# Side-chain swaps in a minibinder for a Streptomyces oxidoreductase

The starting design was a helical minibinder of 94 residues, set against an NAD(P)-dependent oxidoreductase from Streptomyces anulatus. All structures and binding effects described here came from computation rather than measurement.

Target sequence: MERARPVLAAIGDPERLRHCGPVGSGLVVKLLNNYLVAVNAAASGEALALAREAGVDVRTAIEAVVSGGGGTNAQLANLYPNRVLAGDFEAGFKLGYMVKDLRHAFDRAAELGVESPLGRAAGARMDGAAERYGTEVDFGSVSRLSGW

Starting binder sequence: MKMTLEEFAEKLKTPEVIAAYNRALDTPTDADYSEWIELVNDAIDEFAEANGLSDKVTAQFYEAAQLAWAFSNTPEEMTEKLVAGVEQVLEENR

A model of the two together, with the target as the first chain:
Amino acid sequence: MERARPVLAAIGDPERLRHCGPVGSGLVVKLLNNYLVAVNAAASGEALALAREAGVDVRTAIEAVVSGGGGTNAQLANLYPNRVLAGDFEAGFKLGYMVKDLRHAFDRAAELGVESPLGRAAGARMDGAAERYGTEVDFGSVSRLSGW
Amino acid sequence: MKMTLEEFAEKLKTPEVIAAYNRALDTPTDADYSEWIELVNDAIDEFAEANGLSDKVTAQFYEAAQLAWAFSNTPEEMTEKLVAGVEQVLEENR
Repeated sequence: MERARPVLAAIGDPERLRHCGPVGSGLVVKLLNNYLVAVNAAASGEALALAREAGVDVRTAIEAVVSGGGGTNAQLANLYPNRVLAGDFEAGFKLGYMVKDLRHAFDRAAELGVESPLGRAAGARMDGAAERYGTEVDFGSVSRLSGW
Repeated sequence: MKMTLEEFAEKLKTPEVIAAYNRALDTPTDADYSEWIELVNDAIDEFAEANGLSDKVTAQFYEAAQLAWAFSNTPEEMTEKLVAGVEQVLEENR
């Protein structure tokens, strides 16, 4: 970010300097974060179900991927072993909030001409979980659709 | 410091700031978000000026405000995360 100058007329648009970048940067970061969280939560549930049906110890599979590979993410590393596998679906982040945030992300993506097929697939899973388990449960309840 | 973190936090708890946050949360348009962040950045500017802080430090506070929005879902969480972010920037720039 360029530093502010002593004379306002020499700076151009002071609001731009003050915001440290484009208007709405934090707005987009929130949408980006929740998009990725949703995809990772849904995908981790499916991947862990694959491991389970192949006869692999699920906690061992998690540890292997988290410690050794590019497949790790916060949902796999934290949500599943600490909450989902413990049967804890009480809200840390309500499923209804995730559904709403994903709709905003998809609306923004469409506005910008960005396709979001992976996000929409995860969103459909979140919608299904909300229909089945209600909106007041944790968003990790999406895992139950994969048998968790 | 001439303005404390606690006094800074109180500037974020006014009805105007809370209402702007909630409008942006409910309908996250560029205009509503800009309205909220302008109010927050005004409070940041007052805090930075009161404490004689550099433009470099102040710019990091603006970034903290963006992150406080990104990782909050209530006005209270927004205030807590922003104050924590401001405190962290101050610590890193001692």

The binder lay across a target helix and its neighboring loops. Binder Y33, Q66, W69 and A70 gathered around the helical stretch holding target G26, L27, V29 and K30, while binder F71 met target N33 and binder N73 met target F93. On one flank, binder D42 and D45 formed salt bridges with target R18, and binder Y62 rested against it. On the other, binder P28 touched target H104 and binder D30 paired with target R108.

Each candidate made one or two swaps in the binder and was compared with the running best.

## W69→Y and S72→T

With W69→Y and S72→T, the candidate was expected to be a stronger binder than the start. In helix 4, tyrosine kept the tryptophan's packing against target G26, L27 and K30, and both swapped positions kept their backbone hydrogen bonds to K30. Elsewhere, the backbone of binder L25 gained a hydrogen bond to target K100. The smaller ring may have let the binder settle better, though neither swap could be credited alone. Both were carried forward.

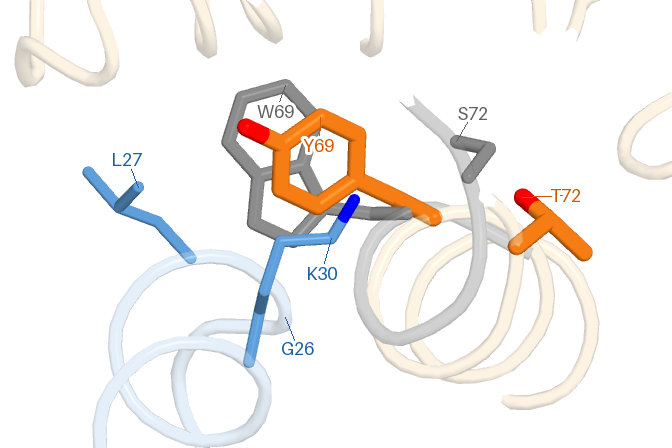
W69→Y and S72→T beside target G26, L27 and K30, with old side chains gray, new ones orange and target residues blue. Each close-up shows one of several predicted models, with close polar atoms joined by dashes; the text counts only contacts that most of the models share.

## Y69→H and A70→E

Pairing Y69→H with A70→E gave what was expected to be a much weaker binder. No reliable binding position emerged. Binder Y69 had covered target G26, L27 and K30, and A70 had fitted against target G26, V29 and K30. Histidine offered less nonpolar surface, while glutamate brought bulk and charge to a close fit, so either could have been responsible.

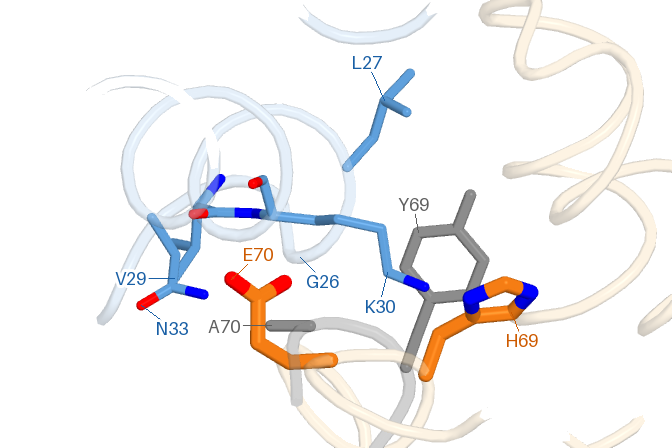
Y69→H and A70→E, laid onto the earlier design's pose, near target G26, L27, V29, K30 and N33.

## Y33→F and N73→G

The candidate carrying Y33→F and N73→G was expected to bind far more weakly. It could not be placed with confidence. In the running best, Y33 of helix 3 packed against target G26 and L27 and hydrogen-bonded to the G26 backbone. Phenylalanine lacked the hydroxyl for that bond, and glycine removed the loop side chain that had met target F93.

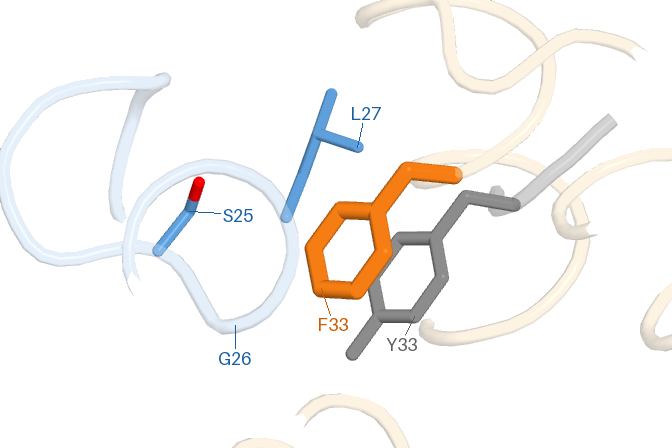
Y33→F near target S25, G26 and L27.

## Y33→I and F71→W

A much weaker binder was also expected from Y33→I with F71→W. The model found no dependable arrangement for the complex. Isoleucine had neither tyrosine's reach nor its hydroxyl, and tryptophan may have been too large where binder F71 had lain against target V29 and N33.

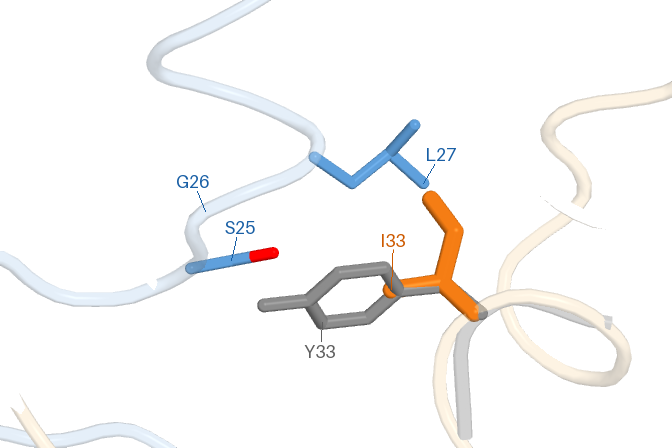
Y33→I, laid onto the earlier design's pose, near target S25, G26 and L27.

## D45→L and F71→L

D45→L and F71→L together were expected to make a weaker binder. Leucine at 45, in helix 3, could not replace the salt bridge and only grazed target R18. Leucine at 71 left target V29 and scarcely reached N33. Binder Y33 also lost its hydrogen bond to target G26, so the cost may have been spread across the interface.

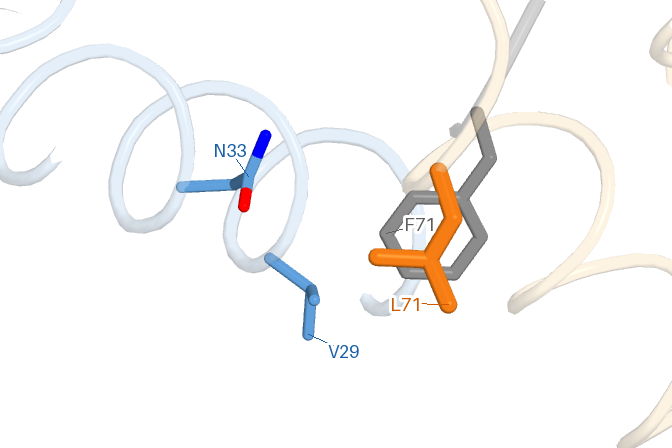
F71→L beside target V29 and N33.

## Y33→W

On its own, Y33→W was expected to yield a weaker binder. Tryptophan still packed against target G26 and L27, but the hydrogen bond to the G26 backbone disappeared, as did the one from binder L25 to target K100. This suggested that an aromatic ring was not enough here, and that tyrosine's shape and hydroxyl suited the exposed backbone.

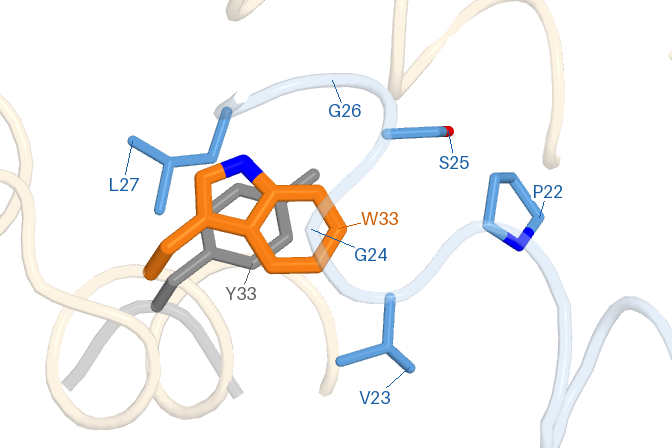
Y33→W beside the target stretch from P22 to L27.

## L25→Q and Y69→F

The combination of L25→Q and Y69→F was expected to be a weaker binder. Glutamine, in helix 2, added packing and a hydrogen bond with target K30 while keeping the backbone bond to target K100, and binder P28 gained contact with target L27. Phenylalanine held on to target L27 and K30 but lost G26. That loss, or the cost of partly burying a polar glutamine, may have outweighed the gains.

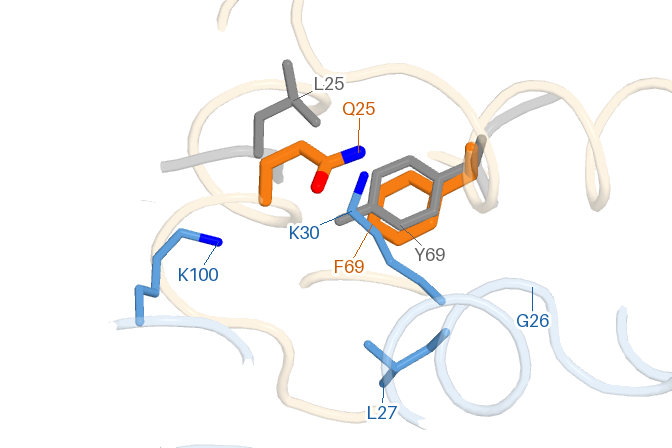
L25→Q and Y69→F near target G26, L27, K30 and K100.

## Y33→E and Y62→V

With Y33→E and Y62→V, expected binding was far weaker. The binder had no convincing placement. Glutamate put a charge where a ring had covered target G26 and L27, and valine was probably too short to replace Y62 of helix 4 against target L17 and R18.

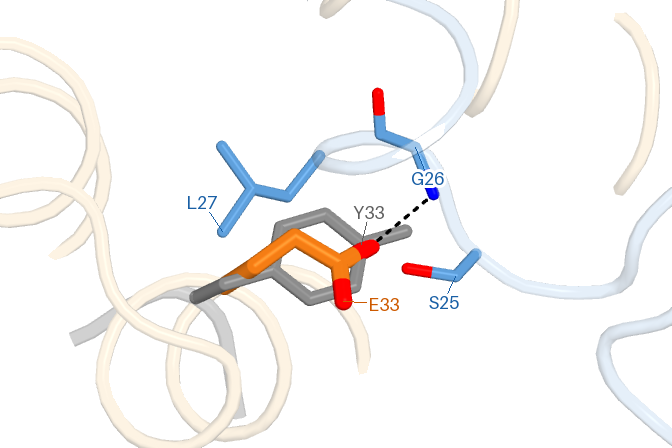
Y33→E near target S25, G26 and L27.

## D42→V and F71→L

A weaker binder was expected when D42→V accompanied F71→L. Valine gave up the salt bridge to target R18, and leucine made no lasting contact in place of the ring on target V29 and N33. Binder D26 gained a salt bridge to target K100 and packing against target Y97, but binder L25 and Y33 lost their hydrogen bonds. Both candidates with F71→L had also removed an acid facing R18, so the two effects could not be separated.

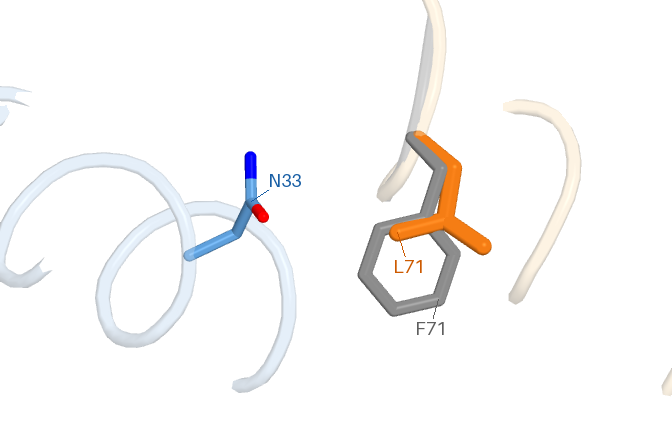
F71→L near target N33, with the old binder laid onto the new pose.

## P28→M

The single swap P28→M was expected to produce a stronger binder. Proline in this binder loop had touched only target H104. Methionine kept that contact and extended to target L27, K30, L31 and D101, while the backbone of binder T27 gained a hydrogen bond to H104. The long, flexible, nonpolar side chain apparently filled space between target helices that proline could not reach. This candidate became the running best.

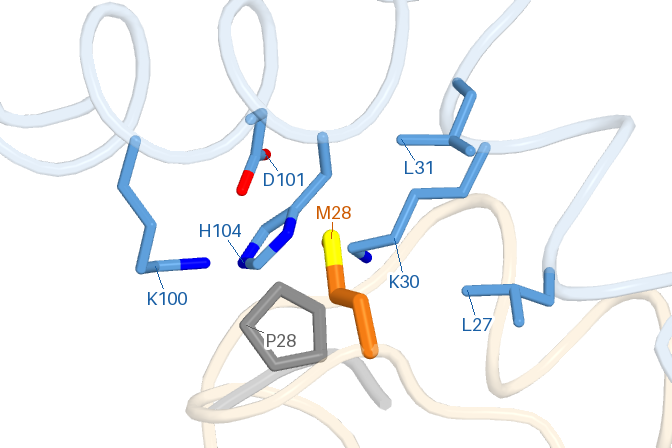
P28→M among target L27, K30, L31, K100, D101 and H104.

## D30→E and E63→Q

D30→E with E63→Q was expected to be about as strong a binder as the running best. The longer acid at 30 preserved the salt bridge to target R108. Glutamine at 63, in helix 4, reached target P22 and V23, where glutamate had made no stable contact. The added packing brought no net gain, and neither swap was kept.

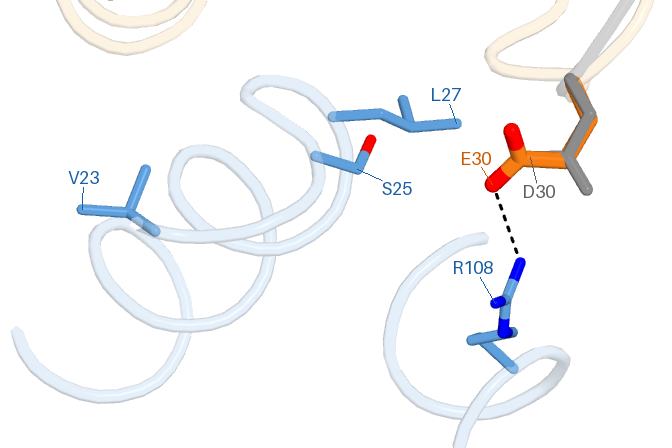
D30→E with target V23, S25, L27 and R108.

## L25→V and D26→S

Little change in binding was expected from L25→V and D26→S. Position 25 bonded to target K100 through its backbone, which valine could do equally well, and serine stayed as marginal to target K100 and H104 as aspartate had been. Binder Q66 lost its hydrogen bond to target G26 without evident cost. The running best stood.

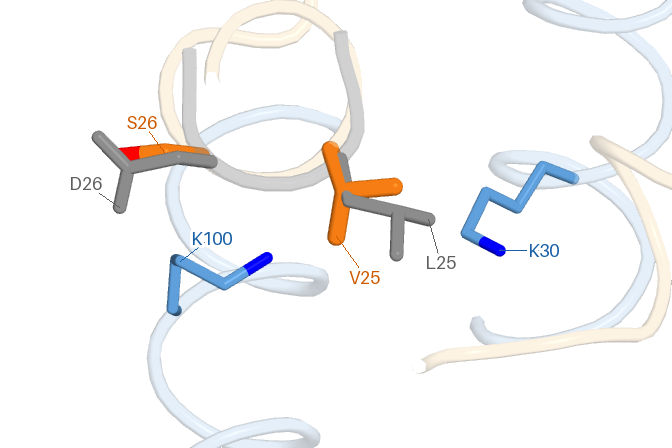
L25→V and D26→S near target K30 and K100.

## A70→R

A70→R alone was expected to make a far weaker binder. The complex no longer had a well-defined arrangement. Alanine's methyl group had sat against target G26, V29 and K30, and there was probably no room for a long, charged side chain. Repulsion from K30 may have added to the problem.

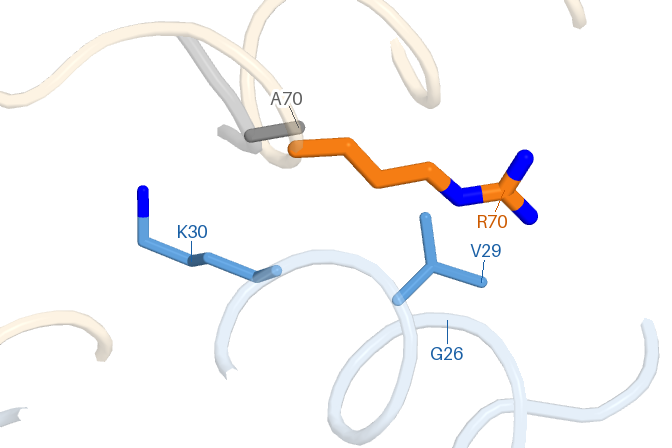
A70→R against target G26, V29 and K30.

## E38→N

The E38→N candidate was expected to be neither a stronger nor a weaker binder. Glutamate in helix 3 had formed a salt bridge with target R18, which asparagine hardly touched. The binder shifted, and its A70 backbone gained a hydrogen bond to target K30. That bond, or the remaining acids near R18, may have covered the loss. The swap was not kept.

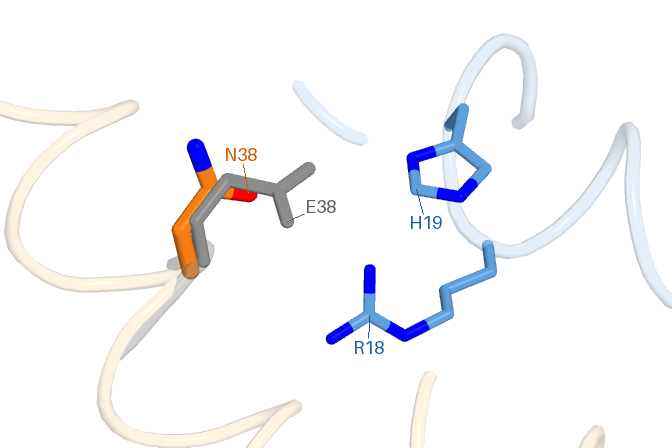
E38→N near target R18 and H19.

## D45→E and A70→E

Together, D45→E and A70→E were expected to give a much weaker binder. No trustworthy placement was found. The swap at 45 kept the negative charge that had paired with target R18, making position 70 the likelier cause. Since both glutamate and arginine there went with large losses, crowding or charge burial against target G26, V29 and K30 was a better explanation than the sign of the charge.

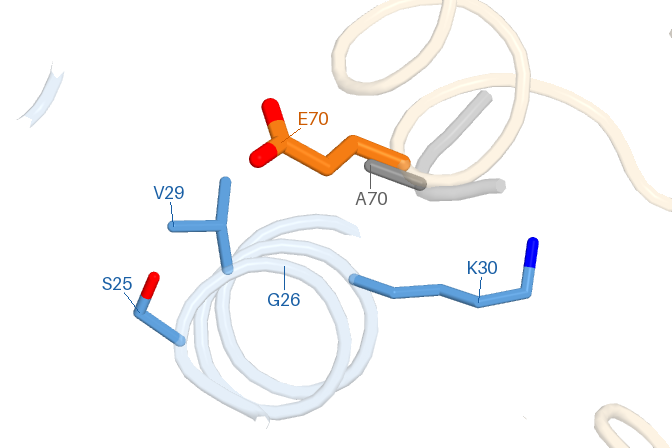
A70→E near target S25, G26, V29 and K30.

## L25→M

L25→M left expected binding essentially unchanged. Methionine kept the backbone bond to target K100 and added packing against target K30, but the binder shifted and its M28 lost contact with target D101. The gain and loss may have cancelled, and leucine stayed.

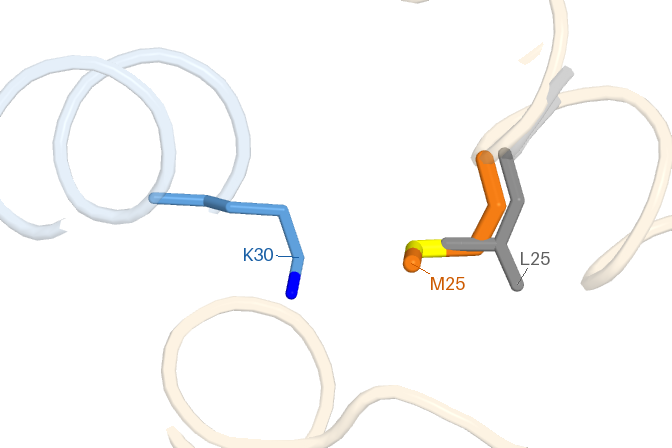
L25→M beside target K30.

## I37→L and E63→Q

The candidate with I37→L and E63→Q was expected to be a stronger binder. Neither original residue had held a consistent target contact. Now leucine in helix 3 packed against target H19, glutamine met target P22, and binder Q66 gained a hydrogen bond to the backbone of target G24. Closer coverage of this loop plausibly helped. E63→Q had brought no gain alongside D30→E, which hinted at a role for I37→L without isolating it. Both swaps were kept.

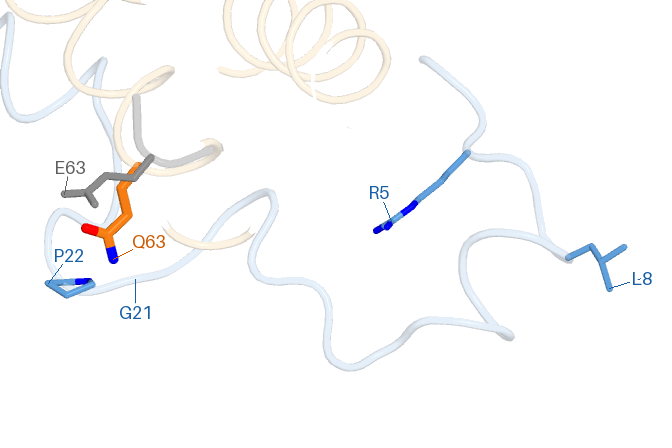
E63→Q with target R5, L8, G21 and P22.

## The resulting design and its interface

The best design overall carried P28→M, I37→L, E63→Q, W69→Y and S72→T. It had a confidently modelled interface and was expected to be a much stronger binder than the start.

Final binder sequence: MKMTLEEFAEKLKTPEVIAAYNRALDTMTDADYSEWLELVNDAIDEFAEANGLSDKVTAQFYQAAQLAYAFTNTPEEMTEKLVAGVEQVLEENR

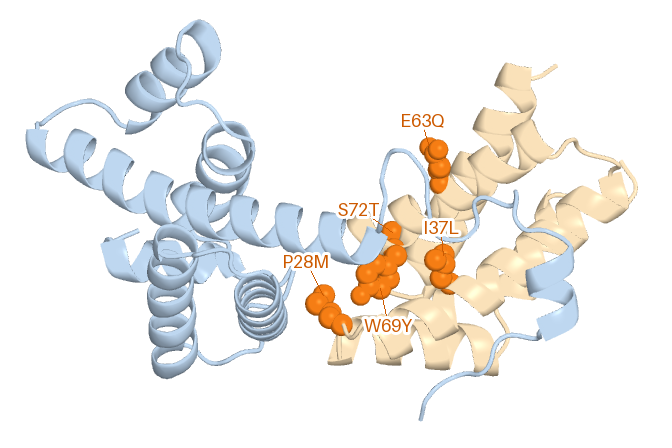
The whole final complex, with the target pale blue, the binder pale orange and side chains that differ from the start as orange spheres.

The predictions favored a close fit around target G26, L27, V29 and K30: tyrosine at binder position 33 for packing and a backbone hydrogen bond, a small alanine at 70, and, on evidence from paired swaps, tyrosine at 69 and phenylalanine at 71. They also favored the long nonpolar reach of binder M28 between target L27, L31 and H104.

Along the target loop, the favored design kept binder D42, D45 and Y62 around target R18, with binder L37, Q63 and Q66 meeting the stretch from H19 to G26. On the opposite flank, either acid at binder position 30 paired with target R108. Binder positions 25, 26 and 38 tolerated some change.

The predictions argued most clearly against long, charged side chains at 70 and against replacing binder Y33. Less directly, they discouraged trading the acids at 42 and 45 for nonpolar residues or shrinking the rings at 62 and 71.